Editing a two-helix minibinder against a DUF985 protein

The target was a DUF985 domain-containing protein, and the sequence used here may be just one domain of it. Its site spanned several strands and their neighboring loops, with aromatic side chains lying among charged ones. The binder was a 70-residue miniprotein that presented two helices to this surface. All structures were models, and every outcome was a computed estimate of the interface rather than a measurement.

Target sequence: MHPTAAALIRSLDLAPHPEGGHYRRIHASARQVTDNGQTRPAMTAIRFLLSAGECSAWHRVDAEETWHWQLGDALELLIYDTCTEQVQRVIVDAAERGEPMHVVPAGCWQAARSLGDFTLAGCTVSPGFVWEGFALLDKASPLAARLATLLPR

Starting binder: MKRRLTRAERERKRRWEIKMIILLIEQARALLKFYKNKEKRGKPMTKEDRQEIASLARAIRSHIRKLKAL

Folding the sequences together gives this model.
């Protein structure tokens, strides 16, 4: 692990995330909203760190998630929309090099990796993140097989 | 028109759902331990940490209910 990434994990007290990488929730709105009969914060925010050799595995969130580049190397964000069956590739980076902010629509599958030693990002979710709305892609599923065929090895 | 799943396909999907829920419960419990051990790491418990602990505890209860329904 790159020394700066290791120092950030310690100093920001980041925990391992089920999708991969390390995170810590830094905000959940006091304002609540009701979505599909569930009360949840209006918005949540985390810091999220991916090191070289790690990835954010294919996952889905039931709300809009915005990636905010903060520090380090560029991040490759992949988005799969089940309705269009298309994969979108986004380079999340400083504004002069990529998109510093990108919104993943609710229900789309997404995956990410750092294109270098590490990337620190902010991730905001609206309505706020709930673990009940989070899913990892089954590697044995037909969708996982299709995503492998849509992307070069 | 959507293709209906075979019996074998429904069973595979159900087994995956069970495995996923169990994984999420295990990971949520490990995260709870991580957060509850903050004082041992010499770090103060923040409002955001308490909110995440509550969210993880709620998620565990929700996942257990979903598991019992499968």
């Amino acid at each position: 692990m790159h020394p700066t990434a290791a120092a950030l994990i310690r100093s920001l007290d980041l925990a391992p995330h089920p999708e991969g990488g390390h995170y810590r929730r830094i905000h959940a709105s006091a304002r609540q909203v009701t979505d599909n009969g569930q009360t949840r914060p209006a918005m949540t925010a985390i810091r999220f760190l991916l090191s070289a050799g790690e990835c954010s595995a294919w996952h889905r969130v039931d709300a809009e998630e915005t990636w905010h580049w903060q520090l380090g190397d560029a991040l490759e964000l992949l988005i799969y929309d089940t309705c269009t069956e298309q994969v979108q590739r986004v380079i999340v980076d400083a504004a002069e090099r990529g998109e510093p902010m990108h919104v993943v629509p609710a229900g789309c599958w997404q995956a990410a990796r750092s294109l270098g030693d590490f990337t620190l990002a902010g991730c905001t979710v609206s309505p706020g993140f709930v673990w009940e709305g989070f899913a990892l892609l089954d590697k044995a599923s037909p969708l996982a097989a299709r995503l492998a065929t849509l992307l070069p090895r | 028109m959507k293709r209906r799943l075979t019996r074998a396909e429904r069973e595979r999907k159900r087994r995956w759902e069970i495995k996923m829920i169990i994984l999420l419960i295990e990971q949520a419990r490990a995260l709870l331990k991580f957060y509850k051990n903050k004082e041992k790491r010499g770090k103060p418990m923040t409002k955001e940490d308490r909110q995440e602990i509550a969210s993880l505890a709620r998620a565990i209860r929700s996942h257990i209910r979903k598991l019992k329904a499968l």

At the start, the binder's first helix ran from the target's D138 past F134 and P18 to D13, while its second lay along the target's R24, R25, W131 and E132. Each variant was made from the working design, the best so far, and compared with it.

The first variant combined A30N, E39Q and E52D, and predicted binding was weaker. A30 and E39, in the first helix, had made no steady target contact. E52, in the second, had hydrogen-bonded to the target's Y23 and formed a salt bridge with its R25. The variant could not be placed confidently, so the cause was unclear.

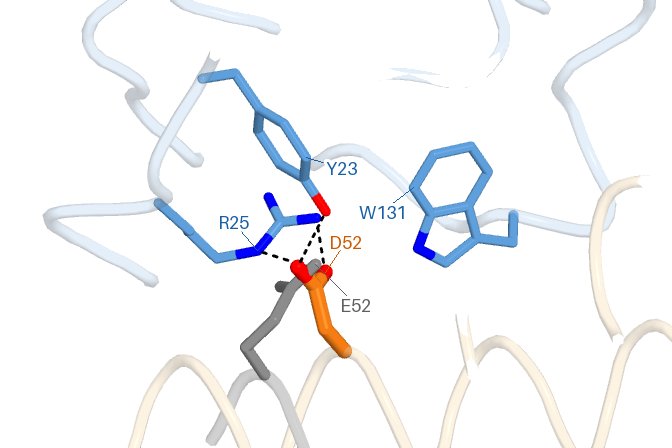
E52D beside target Y23, R25 and W131, with the old side chain gray, the new one orange and target residues blue. Only one of the repeated predictions is pictured each time, with dashes for its possible hydrogen bonds; the description keeps to bonds found in a majority of the models.

With K43R, E48M and E52V, predicted binding was much weaker. K43, in the loop between the helices, had touched the target's D13 and hydrogen-bonded to its R10 backbone, while E48 had rested on target I26. No reliable pose emerged, though valine at 52 could not have kept the glutamate's polar bonds.

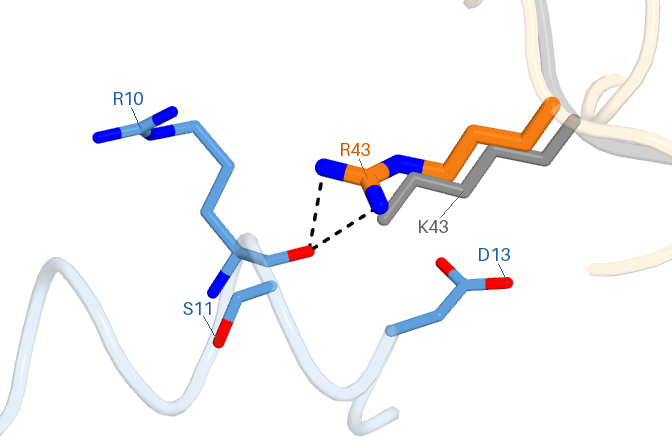
K43R near target R10, S11 and D13.

L31F, Q51N and E52K also weakened predicted binding greatly. L31 had packed against the target's Y23, and Q51 had only grazed its A28. Lysine at 52 would have brought a positive charge toward target R25, a plausible penalty, but the placement was too uncertain to confirm it.

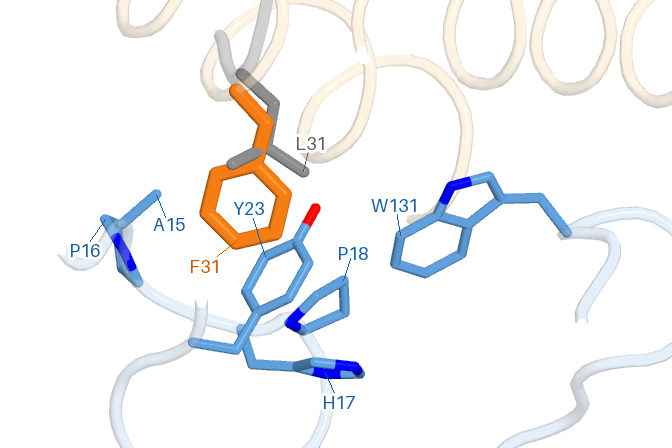
L31F, overlaid on the earlier design's pose, near target P18, Y23 and W131.

Next came L23V, Q27I and E52D, and predicted binding was far stronger. In the first helix, V23 packed on the target's E19 and L136, where leucine had barely reached L136. I27 kept glutamine's contact with target P18 and added H17 and W131, ring-shaped partners that suit a hydrophobic side chain. The shorter D52 still hydrogen-bonded to target Y23 and gained a bond to W131, though the R25 salt bridge was absent. No edit could take sole credit, especially as E52D had also appeared in a weaker variant. This became the working design.

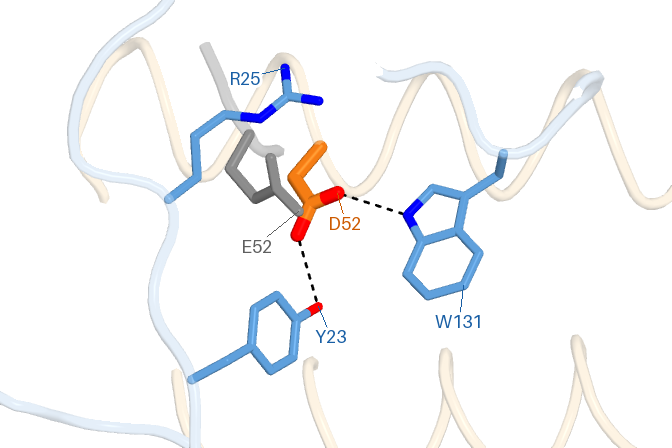
E52D among target Y23, R25 and W131.

L24I, E48W and L56I made predicted binding much weaker. I24 still touched the target's W131, and W48 lay along target I26, H27 and A28, giving up glutamate's contact with R25. I56 only brushed W131, which L56 had packed against. Looser packing there, or too much bulk at 48, may have been responsible.

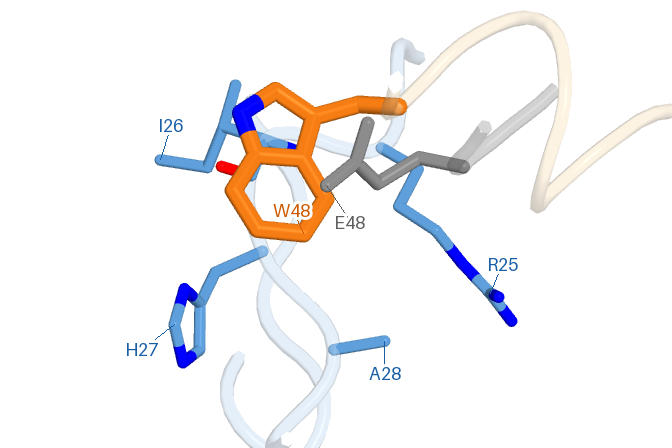
E48W along target R25, I26, H27 and A28.

For W16F, F34I and A59G, predicted binding was again far weaker. Phenylalanine at 16 lacked the ring NH that tryptophan could offer the target's L136 backbone, and it lost both that hydrogen bond and contact with A135. I34 kept only A15 of the target's D13 to A15 stretch, and G59 hardly reached target W131 and E132. Each edit thinned the interface, so their costs could not be separated.

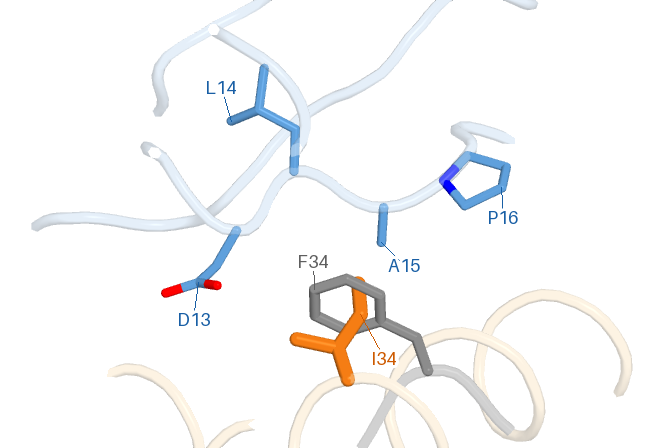
F34I beside target D13, L14, A15 and P16.

E48Y alone left predicted binding much weaker. Glutamate had lain against the target's R25 and H27, and the tyrosine variant had no dependable pose. Together with the tryptophan result, this suggested that a large ring fitted poorly here.

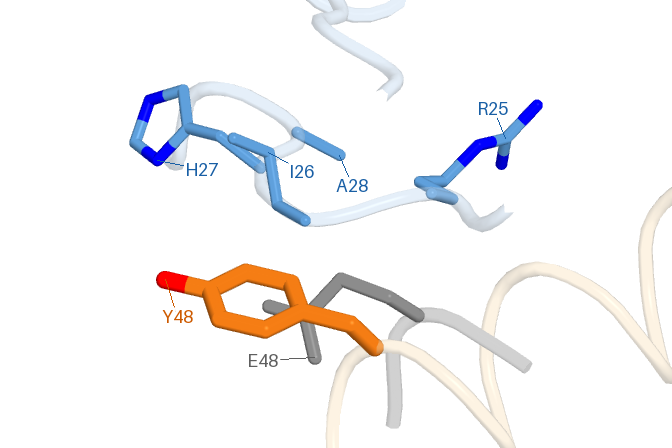
E48Y near target R25, I26, H27 and A28.

The single loop edit K43D sharply weakened predicted binding. In the working design, K43 formed a salt bridge with the target's D13. The new pose was uncertain, but replacing that attraction with two neighboring negative charges was a likely cause.

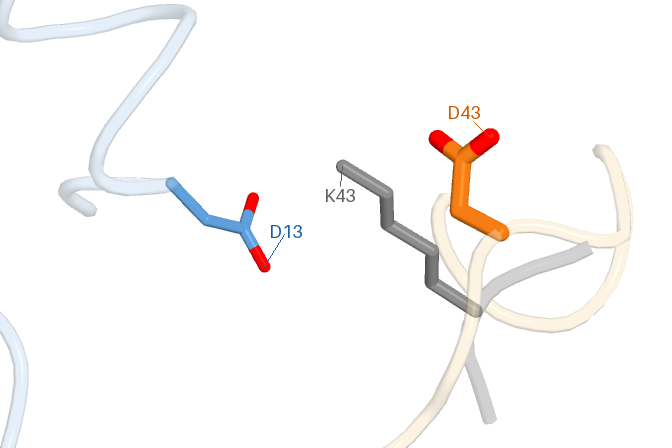
K43D near target D13.

With L24M, D49Y and S55R, predicted binding was far weaker. L24 had packed on the target's W131, D49 had grazed its R24, and S55 had hydrogen-bonded to its E132 and W131 backbone. Arginine may have been too large for the serine's space, though no trustworthy pose was available to show it.

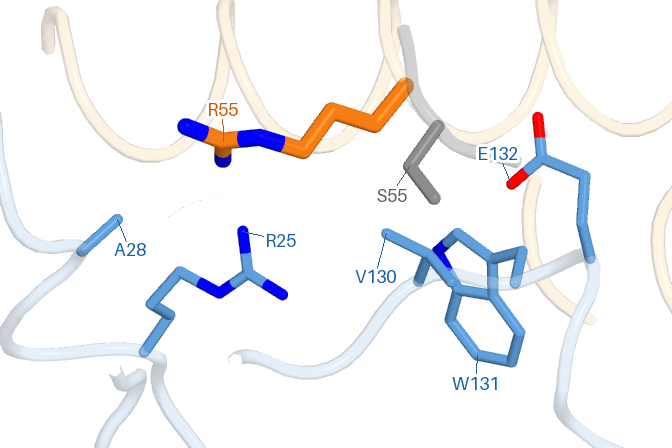
S55R near target R25, V130, W131 and E132.

K19M, M20N and R58S left predicted binding about the same. The binder gave up salt bridges from K19 to the target's D138 and from R58 to its E132, and N20 barely met the F134 and A135 that methionine had covered. Binder S62 and K66 picked up contacts with E132, perhaps compensating. The edits were not kept.

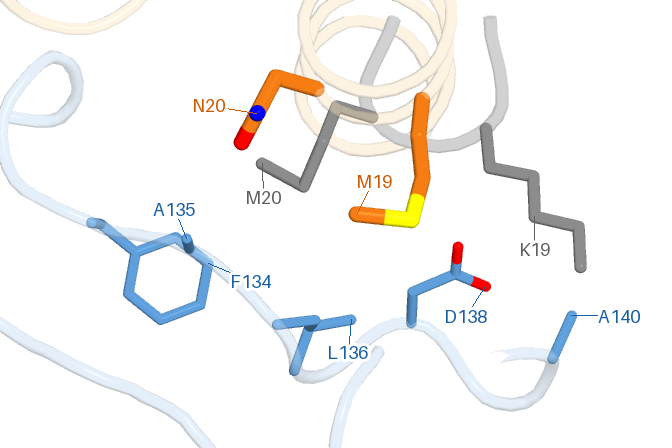
M20N and K19M beside target F134, A135, L136 and D138.

S62M, in the second helix, gave stronger predicted binding. Serine had made no steady contact in the working design, whereas methionine packed on the target's E132, probably because its long, flexible side chain could reach the glutamate's carbon stem. Binder D52 also formed a salt bridge with target R25. The working design now carried M62.

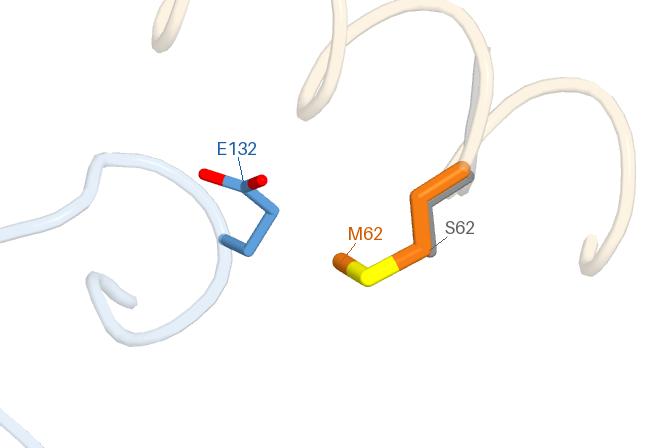
S62M beside target E132.

A30N, F34S and Q51I strengthened predicted binding further. Position 30 shifted its contact from the target's P18 to P16. S34 gave up phenylalanine's broad packing on target D13 through P16 and hydrogen-bonded to R24, which binder Y35 now touched too. I51 settled on target A28, a small nonpolar partner that glutamine had only skimmed. All three edits were carried forward, with their individual contributions unknown.

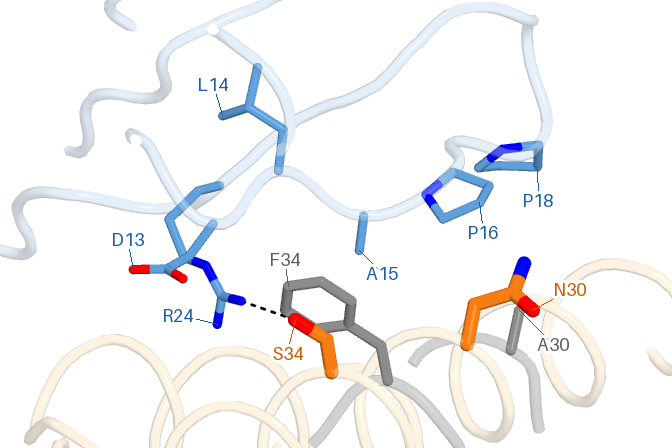
F34S and A30N near target D13, A15, P16, P18 and R24.

After S55G, predicted binding was essentially unchanged. Glycine lost serine's hydrogen bonds to the target's E132 and W131 backbone, which suggested that they contributed little. The working design kept S55.

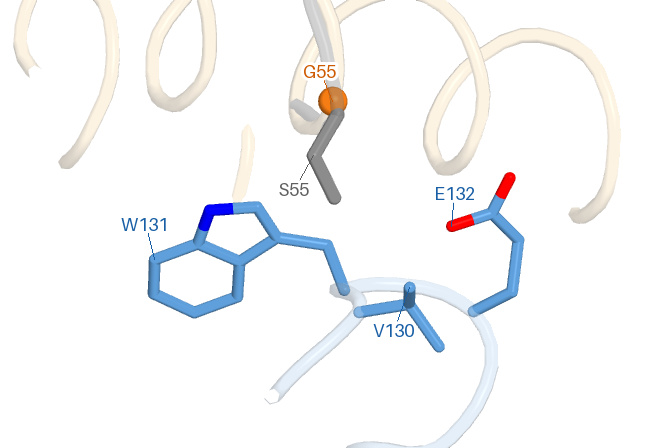
S55G beside target V130, W131 and E132.

R12Q, K47F and D49Y produced weaker predicted binding. Q12 gained a hydrogen bond to the target's D138, which arginine had barely touched. However, F47 traded lysine's hydrogen bond to the target's A28 backbone for packing, and Y49 lost aspartate's salt bridge with target R24. Binder S34 also let go of R24, so the polar losses may have outweighed the gains.

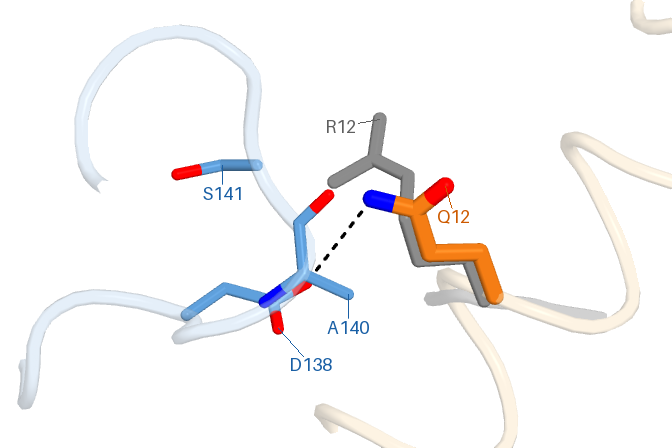
R12Q near target D138, A140 and S141.

W16Y, I27A and I53L made no clear difference to predicted binding. Tyrosine, a hydrogen-bond donor like tryptophan, kept the bond to the target's L136 backbone. A27 retained target P18 but lost W131, suggesting that isoleucine's bulk was not essential at this stage. Neither residue at 53 made steady target contact. The working design stayed as it was.

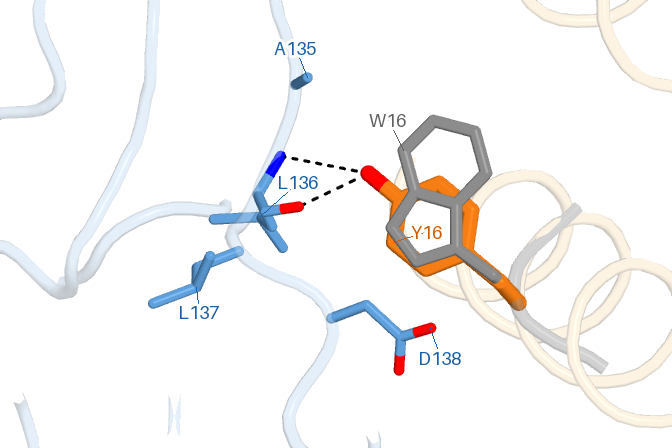
W16Y beside target A135, L136, L137 and D138.

With E48N, predicted binding held level. Asparagine kept glutamate's contacts with the target's R25, I26 and H27 and added backbone hydrogen bonds to I26 and A28. A negative charge therefore seemed unnecessary here, but the edit was not adopted.

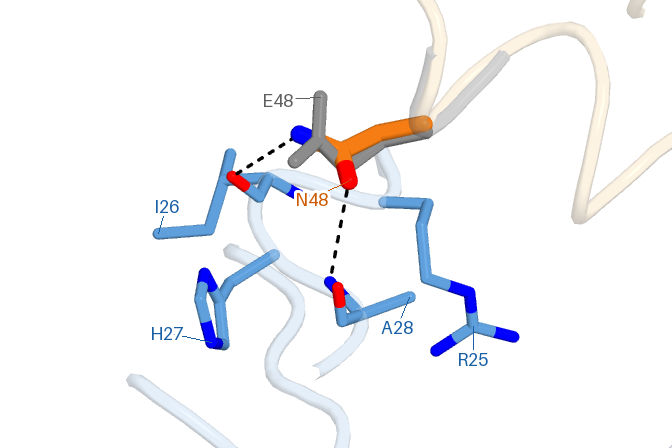
E48N along target R25, I26, H27 and A28.

N30M left predicted binding much as before. Methionine extended asparagine's contact with the target's P16 to H17 and P18. The contacts did not explain why this wider packing brought no gain, and N30 stayed.

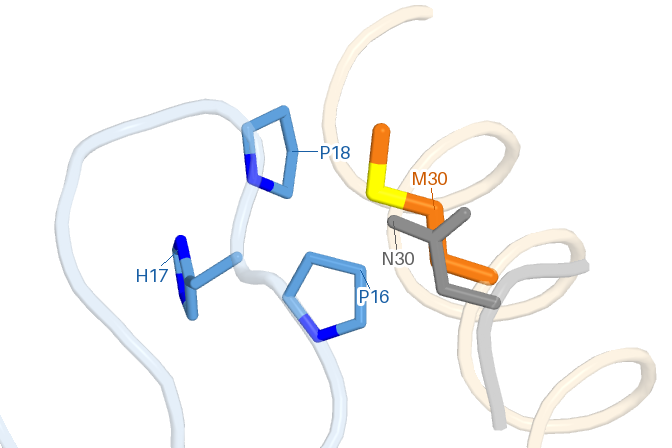
N30M beside target P16, H17 and P18.

The best design overall carried L23V, Q27I, A30N, F34S, Q51I, E52D and S62M. Its interface was confidently modelled, and its predicted binding was far stronger than that of the starting binder.

Final binder: MKRRLTRAERERKRRWEIKMIIVLIEIARNLLKSYKNKEKRGKPMTKEDRIDIASLARAIRMHIRKLKAL

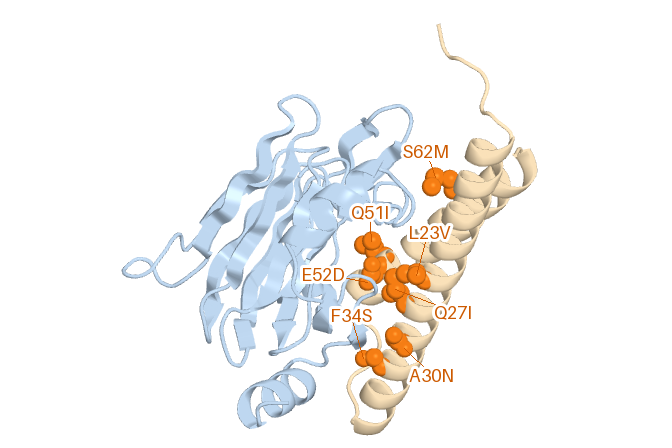
The final complex, with the target pale blue, the binder pale orange and side chains changed from the start shown as orange spheres.

Against this target, the predictions favored nonpolar cover for P18, Y23 and W131, supplied by binder V23, L24, I27, L31, L56 and A59. Within that patch, D52 offered a short acidic side chain to the target's Y23, R25 and W131. Farther out, the predictions favored a positive residue at binder 43 facing target D13, and methionine at 62 against target E132. Grouped edits gave softer support for an aromatic hydrogen-bond donor at 16, serine at 34 and aspartate at 49 near target R24, and isoleucine at 51 on target A28. Position 48 accepted either glutamate or asparagine, and 55 could shrink to glycine. The clearest things to avoid were an acid at 43 and a large aromatic at 48. Valine or lysine at 52, tyrosine at 49 and arginine at 55 appeared only in variants with weaker predicted binding, although none was tested alone.